Q: A tyrosine sits on a strand in the middle of this site, with acidic residues close by. The target is a VOC domain-containing protein, and its partner is an 81-residue minibinder.

Target: MSLLNALEVVTLFVDEIDGAKAFYQKVFDPEVVYQDEVSCVLKFDGAMINLLHASQAPELVEPLPVAPVNSGARVLLTIKVADVDAVCASLEGRGVRLLNGPIDRPWGRRTAAFADPSGHVWEIAQELR

Starting binder: RRLFTVRPDSLDDEDEERIVKAFALRAMARVIRRLEASGANPEAIERLRAIAERFGRAPPNPDTFRRAREELEREYRRALQ

In silico complex, binder last:
Amino acid sequence: MSLLNALEVVTLFVDEIDGAKAFYQKVFDPEVVYQDEVSCVLKFDGAMINLLHASQAPELVEPLPVAPVNSGARVLLTIKVADVDAVCASLEGRGVRLLNGPIDRPWGRRTAAFADPSGHVWEIAQELR
Amino acid sequence: RRLFTVRPDSLDDEDEERIVKAFALRAMARVIRRLEASGANPEAIERLRAIAERFGRAPPNPDTFRRAREELEREYRRALQ
Repeated sequence: MSLLNALEVVTLFVDEIDGAKAFYQKVFDPEVVYQDEVSCVLKFDGAMINLLHASQAPELVEPLPVAPVNSGARVLLTIKVADVDAVCASLEGRGVRLLNGPIDRPWGRRTAAFADPSGHVWEIAQELR
Repeated sequence: RRLFTVRPDSLDDEDEERIVKAFALRAMARVIRRLEASGANPEAIERLRAIAERFGRAPPNPDTFRRAREELEREYRRALQ
């Protein structure tokens, strides 16, 4: 089909590496496959998440500026889960505040959303039968 | 503190190893640029670049990551003198 169809890495710009890493470990418990002083790479099924200190971002996105942490949401990342309600209860028990949901959506999914400390928004989604 | 760490047993195939290798090469380039900006000896900078170039050509496996990191860290420490 397309030559551009194998998403490999999503890089998320963060303001503080250790806090970002701790949040992602708390929420997703992913394998940390690489780390240096400005980067922490997390393995997800089918892709990697690179938590990158924002100081390193300008050379990657120039000539566009790097948005500050309080710029609002422009990206939503969706994780498929088997049971959104169970995951929400677990996340809330670990101190993660939901932005919205869990709620049945008219497009056939039950979803909830939350943000990391840098404002990146994640959605957990369950197929409705 | 180490220049980088890798968990090689968490990487499933050569493609993942190449991705992680690219991150490691970026870390080496960052450290070399920082040292060069601080006025380090040009010959020391060239030795550090040679280490990074050899790593870039080497297979992306756990032994290669470890050896390259150790070699670069040794030369970096020398360059601070």

How do they meet?

A: Structures and binding changes here all come from computation, not from experiment. That tyrosine is the target's Tyr34. A short binder strand pairs with target Val33 and Gln35 on either side of it, while the binder's first helix lies across the target's sheet. Every swap is in the binder, and each variant is built on and compared with the running best, initially the starting sequence.

Q: What happens with Phe4Tyr, Phe23Asp, Arg26Glu and Ala27Ile together?

A: A large predicted loss. The variant has no reliable placement, so its contacts are unknown. Originally, Phe4 rests against target Tyr34 and Asp36, and Phe23 covers target Tyr34, Val41 and Asn50. Adding acids near an acidic surface could hurt, but no swap is isolated.

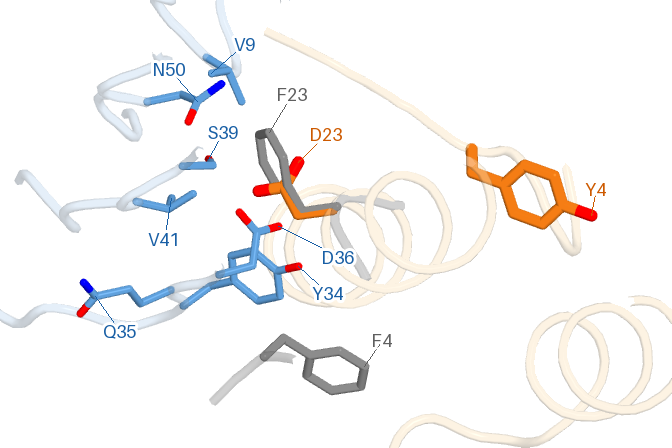
Phe23Asp and Phe4Tyr laid onto the earlier pose near target Tyr34, Asp36 and Val41, with old side chains gray, new ones orange and target residues blue. The close-ups each come from a single predicted structure, whose polar contacts are dashed; some don't hold up in repeat predictions, and the text doesn't count them.

Q: And Phe23Thr alone?

A: It is predicted to bind more weakly. Threonine in this helix position still touches target Tyr34, but loses target Val41 and Asn50 and the backbone hydrogen bond to Tyr34. It is probably too short to cover the sheet as the ring does.

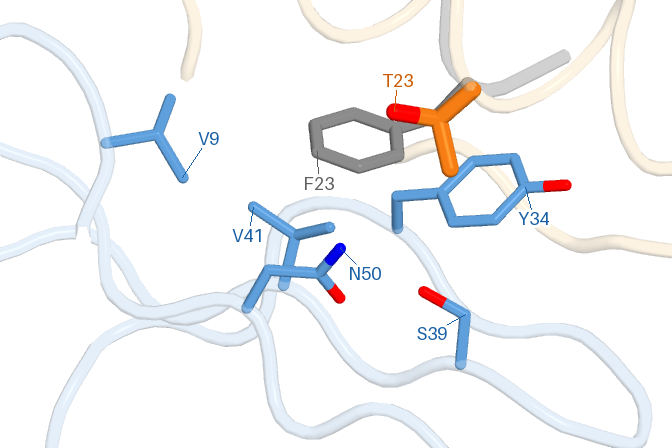
Phe23Thr with target Tyr34, Val41 and Asn50.

Q: How do Ser10Arg, Glu16Ala, Ala27Arg and Arg30Tyr fare?

A: Predicted binding is much weaker. Position 10 loses hydrogen bonds to target Glu31 and Lys43, and the salt bridges from Glu16 to target Lys43 and Arg30 to target Asp36 disappear. New bridges, from Arg27 to target Glu37 and Arg18 to target Glu8, apparently cannot compensate.

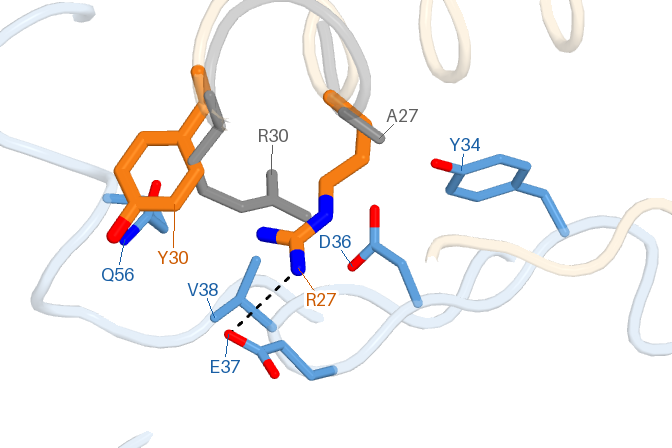
Ala27Arg and Arg30Tyr with target Asp36, Glu37, Val38 and Gln56.

Q: What about Arg7Asn?

A: It is computed to be favorable and becomes the running best. This strand position gives up a salt bridge to target Glu31 but keeps its backbone hydrogen bond to target Val33, and both Asn7 and Ser10 now lean against that valine. A snugger local fit may be worth more than the charge pair.

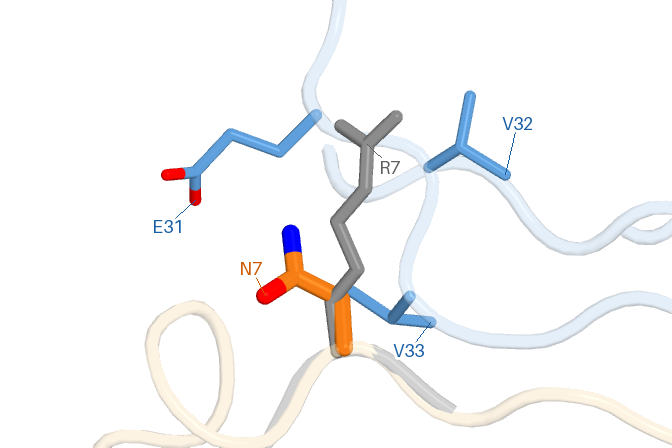
Arg7Asn with target Glu31, Val32 and Val33.

Q: What does Leu11Gln do?

A: It underperforms badly in silico. Leu11, in the loop after the strand, lies against target Val33, whereas glutamine finds no lasting partner. Ser10 and Asp12 also release target Lys43, and Glu16 ends up near the like-charged target Glu31. The leucine's hydrophobic contact seems to hold this loop in position.

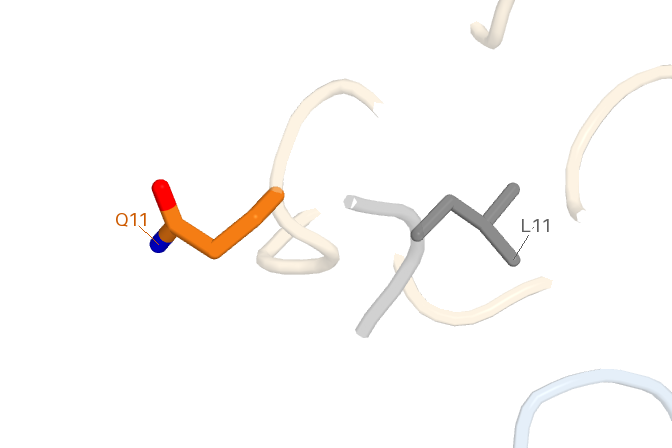
Leu11Gln, with the old binder laid onto the new pose and no target residue near enough to draw.

Q: Suppose Phe4Met, Glu16Ala, Ile19Ser and Ala24Asn come together?

A: The set is computed to be strongly unfavorable, and the binding arrangement becomes uncertain. It removes Phe4's ring, Glu16's charge beside target Lys43, and Ile19's bulk against target Glu8 and Met48. Any of these could contribute.

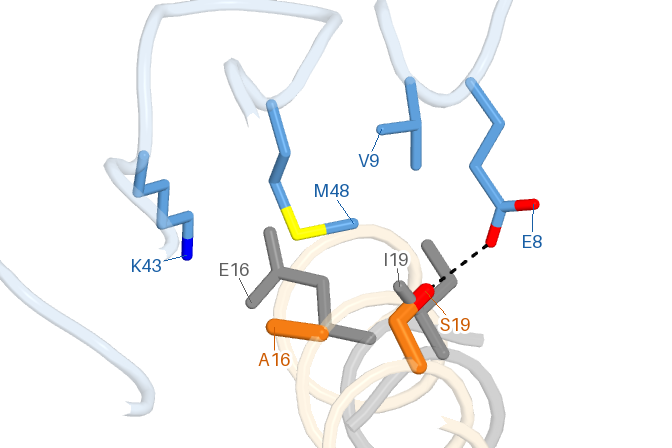
Ile19Ser and Glu16Ala with target Glu8, Val9, Lys43 and Met48.

Q: And Leu3Glu, Ser10Asn, Asp12Val and Ile19Val?

A: That variant is predicted to bind far more weakly. Glu3 brings negative charge close to target Glu37, and Val12 cannot make Asp12's salt bridge to target Lys43. Asn10 keeps the backbone bond to that lysine and Val19 retains the isoleucine's partners, so the charge changes are the likelier causes.

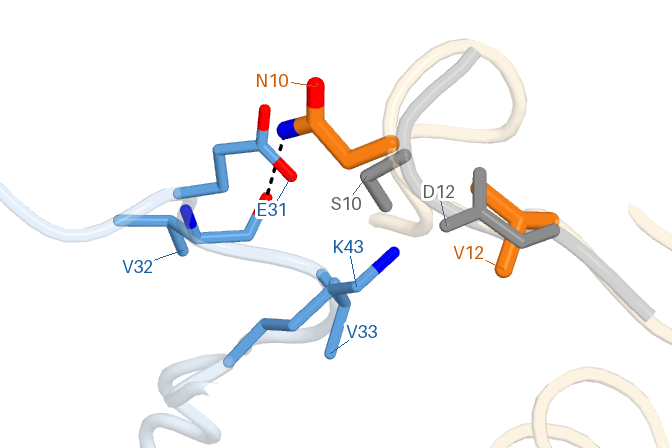
Ser10Asn and Asp12Val with target Glu31, Val32, Val33 and Lys43.

Q: What comes of Leu3Val, Ile19Gly, Arg30Gln and Arg33Met?

A: A heavy predicted loss. The helix gives up salt bridges from Arg30 to target Asp36 and Glu37, and from Arg33 to target Glu59. Gly19 also has no side chain to reach target Met48. Lost charge pairing and lost packing cannot be separated here.

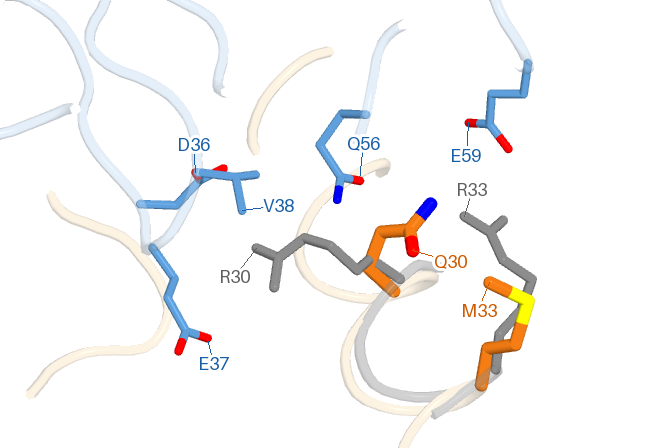
Arg30Gln and Arg33Met with target Asp36, Glu37, Val38, Gln56 and Glu59.

Q: Does Arg1Gly make a difference?

A: Predicted binding is essentially unchanged, and Arg1 stays. It pairs with target Glu37 in the starting design, but in the running best it has no persistent contact, and neither does glycine. This terminal charge looks dispensable.

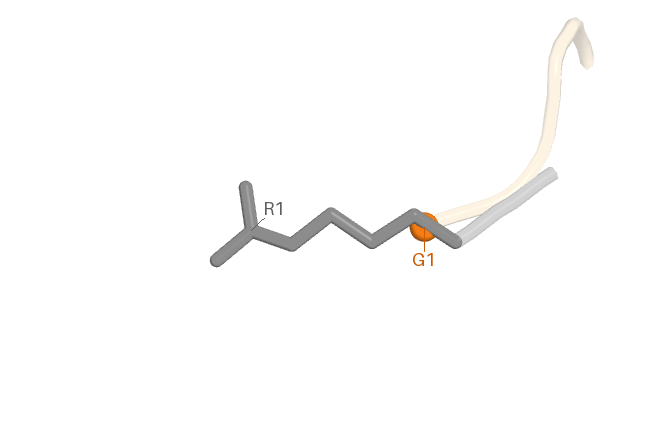
Arg1Gly, with no target residue near enough to draw.

Q: How about Ala27Asn?

A: It is computed to be about neutral and is not adopted. Asparagine keeps alanine's contact with target Asp36 and adds a hydrogen bond, while Arg30 slips off target Glu37. A new hydrogen bond need not pay, since both partners must give up bonds to water.

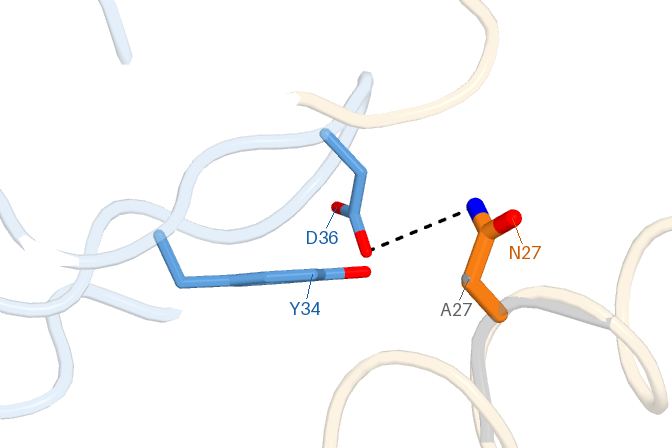
Ala27Asn with target Tyr34 and Asp36.

Q: And Met28Ala?

A: It performs about equally in silico, so the running best stands. Neither side chain engages the target from this helix position, which probably explains the tolerance.

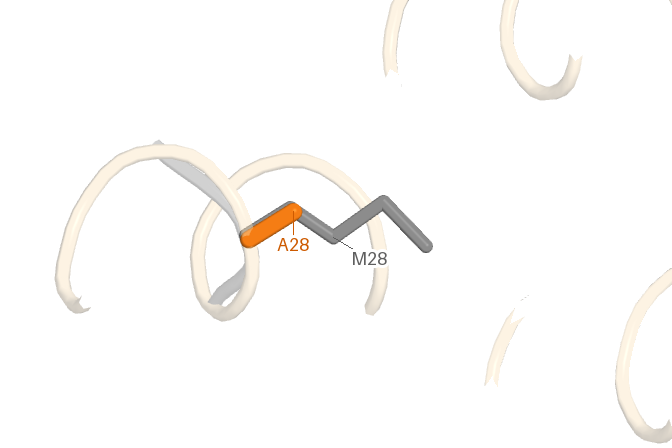
Met28Ala, with no target residue near enough to draw.

Q: What is the effect of Glu16Pro?

A: Predicted binding is far weaker. Proline still touches target Met48 but cannot pair with target Lys43, and Ser10 and Asp12 lose that lysine too. Proline also lacks a backbone NH and can distort a helix, so both charge and shape may be involved.

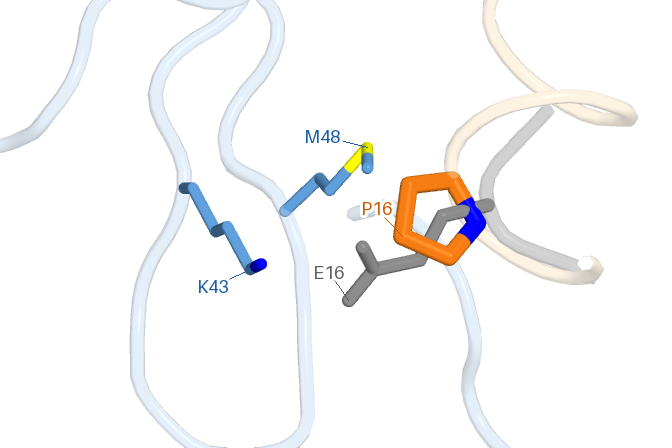
Glu16Pro with target Lys43 and Met48.

Q: What about Phe23Gly?

A: It is computed to be unfavorable. The backbone hydrogen bond to target Tyr34 survives, but side-chain contact with target Tyr34, Val41 and Asn50 is gone. As with threonine, the missing ring is the likely cause.

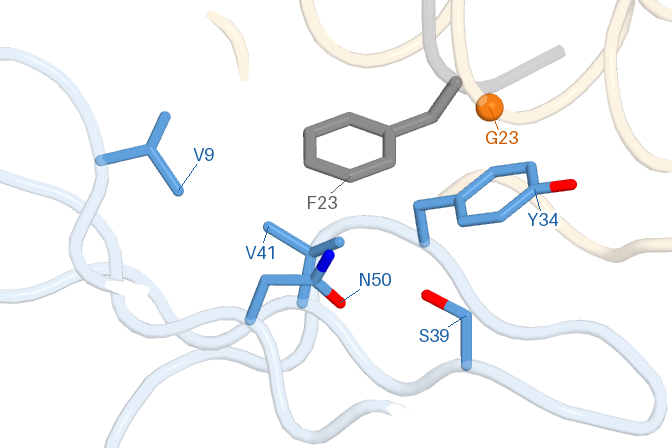
Phe23Gly with target Tyr34, Val41 and Asn50.

Q: How do Asp15Arg, Ala24Val, Ala27Asn and Ala50Gln fare?

A: This variant is predicted to bind more tightly and becomes the running best, with all its swaps carried forward. Val24 settles against target Tyr34, which alanine only grazes. Arg15 brushes target Leu7, Glu8 and Gly46, replacing a negative charge with a positive one near that glutamate. Asn27 hydrogen-bonds to target Asp36, and Gln50, in the second helix, stays clear of the target. Since Ala27Asn alone is neutral, positions 15 and 24 are plausible contributors, but neither is isolated.

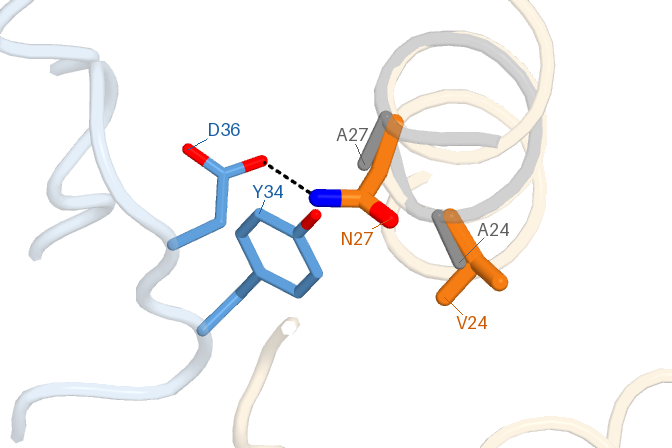
Ala27Asn and Ala24Val with target Tyr34 and Asp36.

Q: What happens with Thr5Gln, Phe23Val, Arg26Ile and Arg30Tyr?

A: They underperform by a wide margin in silico. Gln5 preserves the backbone pairing with target Gln35, but Val23 falls short of target Val9 and Asn50, which Phe23 reaches. Ile26 loses a faint contact, and Tyr30 exchanges the salt bridge to target Asp36 for contact with target Gln56. Reduced sheet coverage and the lost charge pair may both count.

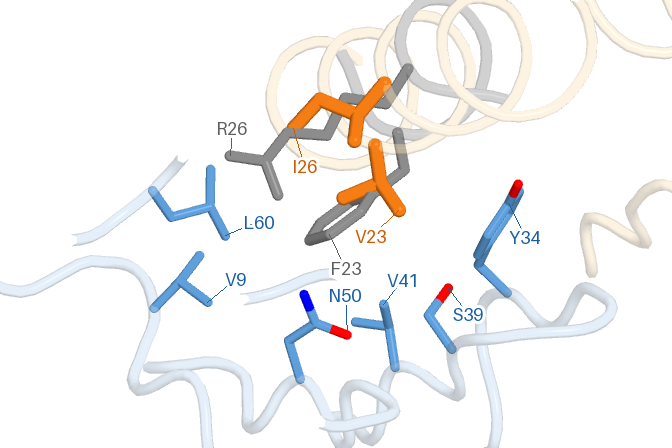
Phe23Val and Arg26Ile with target Val9, Tyr34, Val41, Asn50 and Leu60.

Q: And Thr5Ser, Val6Ile, Asn7Arg and Val24Ala?

A: A predicted loss. The strand pairing holds, and both Ile6 and Ala24 touch target Tyr34. However, Arg7 does not recover its bridge to target Glu31, Ser10 leaves target Val33, and Asn27 loses its hydrogen bond to target Asp36. The result fits the earlier preference for Asn7, though these small shifts do not single out a cause.

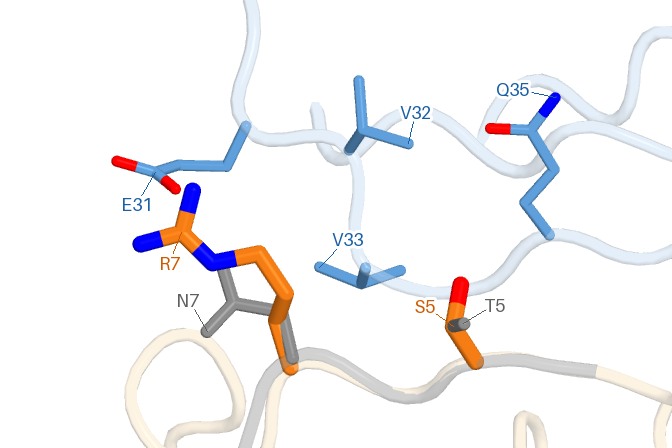
Asn7Arg and Thr5Ser with target Glu31, Val32, Val33 and Gln35.

Q: What do Thr5Val, Glu16Tyr, Ile19Arg and Val24Met give?

A: Predicted binding is much weaker. Val5 and Met24 keep their positions' contacts, and Arg19 gains a salt bridge to target Glu8. But Tyr16 lies against target Lys43 without a charge to pair with it, and Leu11 leaves target Val33. Placing arginine's charge beside the nonpolar target Val9 and Met48 may add to the cost.

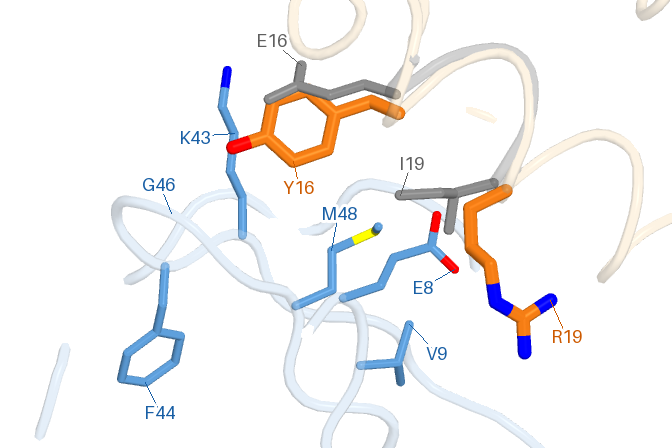
Ile19Arg and Glu16Tyr with target Glu8, Val9, Lys43 and Met48.

Q: Which design comes out best overall?

A: The one carrying Arg7Asn, Asp15Arg, Ala24Val, Ala27Asn and Ala50Gln. It is predicted to bind more tightly than the start, with a confidently modelled interface.

Final binder: RRLFTVNPDSLDDEREERIVKAFVLRNMARVIRRLEASGANPEAIERLRQIAERFGRAPPNPDTFRRAREELEREYRRALQ

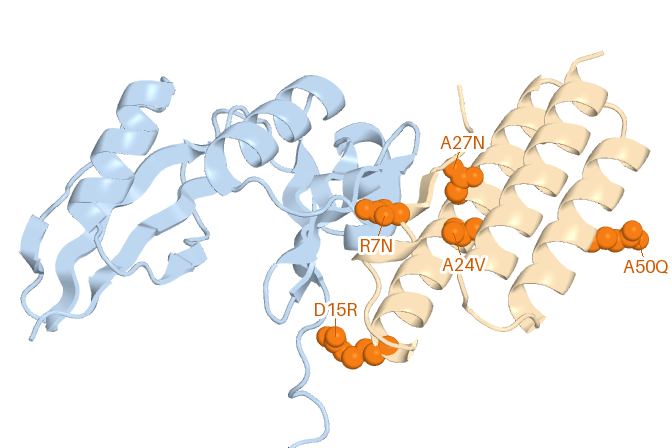
The final complex, with the target pale blue, the binder pale orange and side chains that differ from the start as orange spheres.

Q: So what does this target want from a binder?

A: The predictions favor hydrophobic coverage of its sheet, bordered by matched charges. Single swaps support a large ring at binder position 23, over target Val9, Tyr34, Val41 and Asn50, and a nonpolar Leu11 against target Val33. They also favor Glu16 beside target Lys43, and asparagine over arginine at position 7, in a strand whose backbone pairs with target Val33 and Gln35.

Less directly, the grouped swaps point to Phe4 and Val24 around target Tyr34, Ile19 against target Met48, Asp12 at target Lys43, and Arg30 facing target Asp36. The binder's Arg34 also pairs with target Glu37, though it is untested. Positions 1, 27 and 28 tolerate the swaps tried.

The predictions argue against shrinking Phe23, making Leu11 polar, putting proline at 16, removing the acids around target Lys43, or adding acids near target Asp36 and Glu37. A new salt bridge does not rescue any variant that gives up established contacts elsewhere.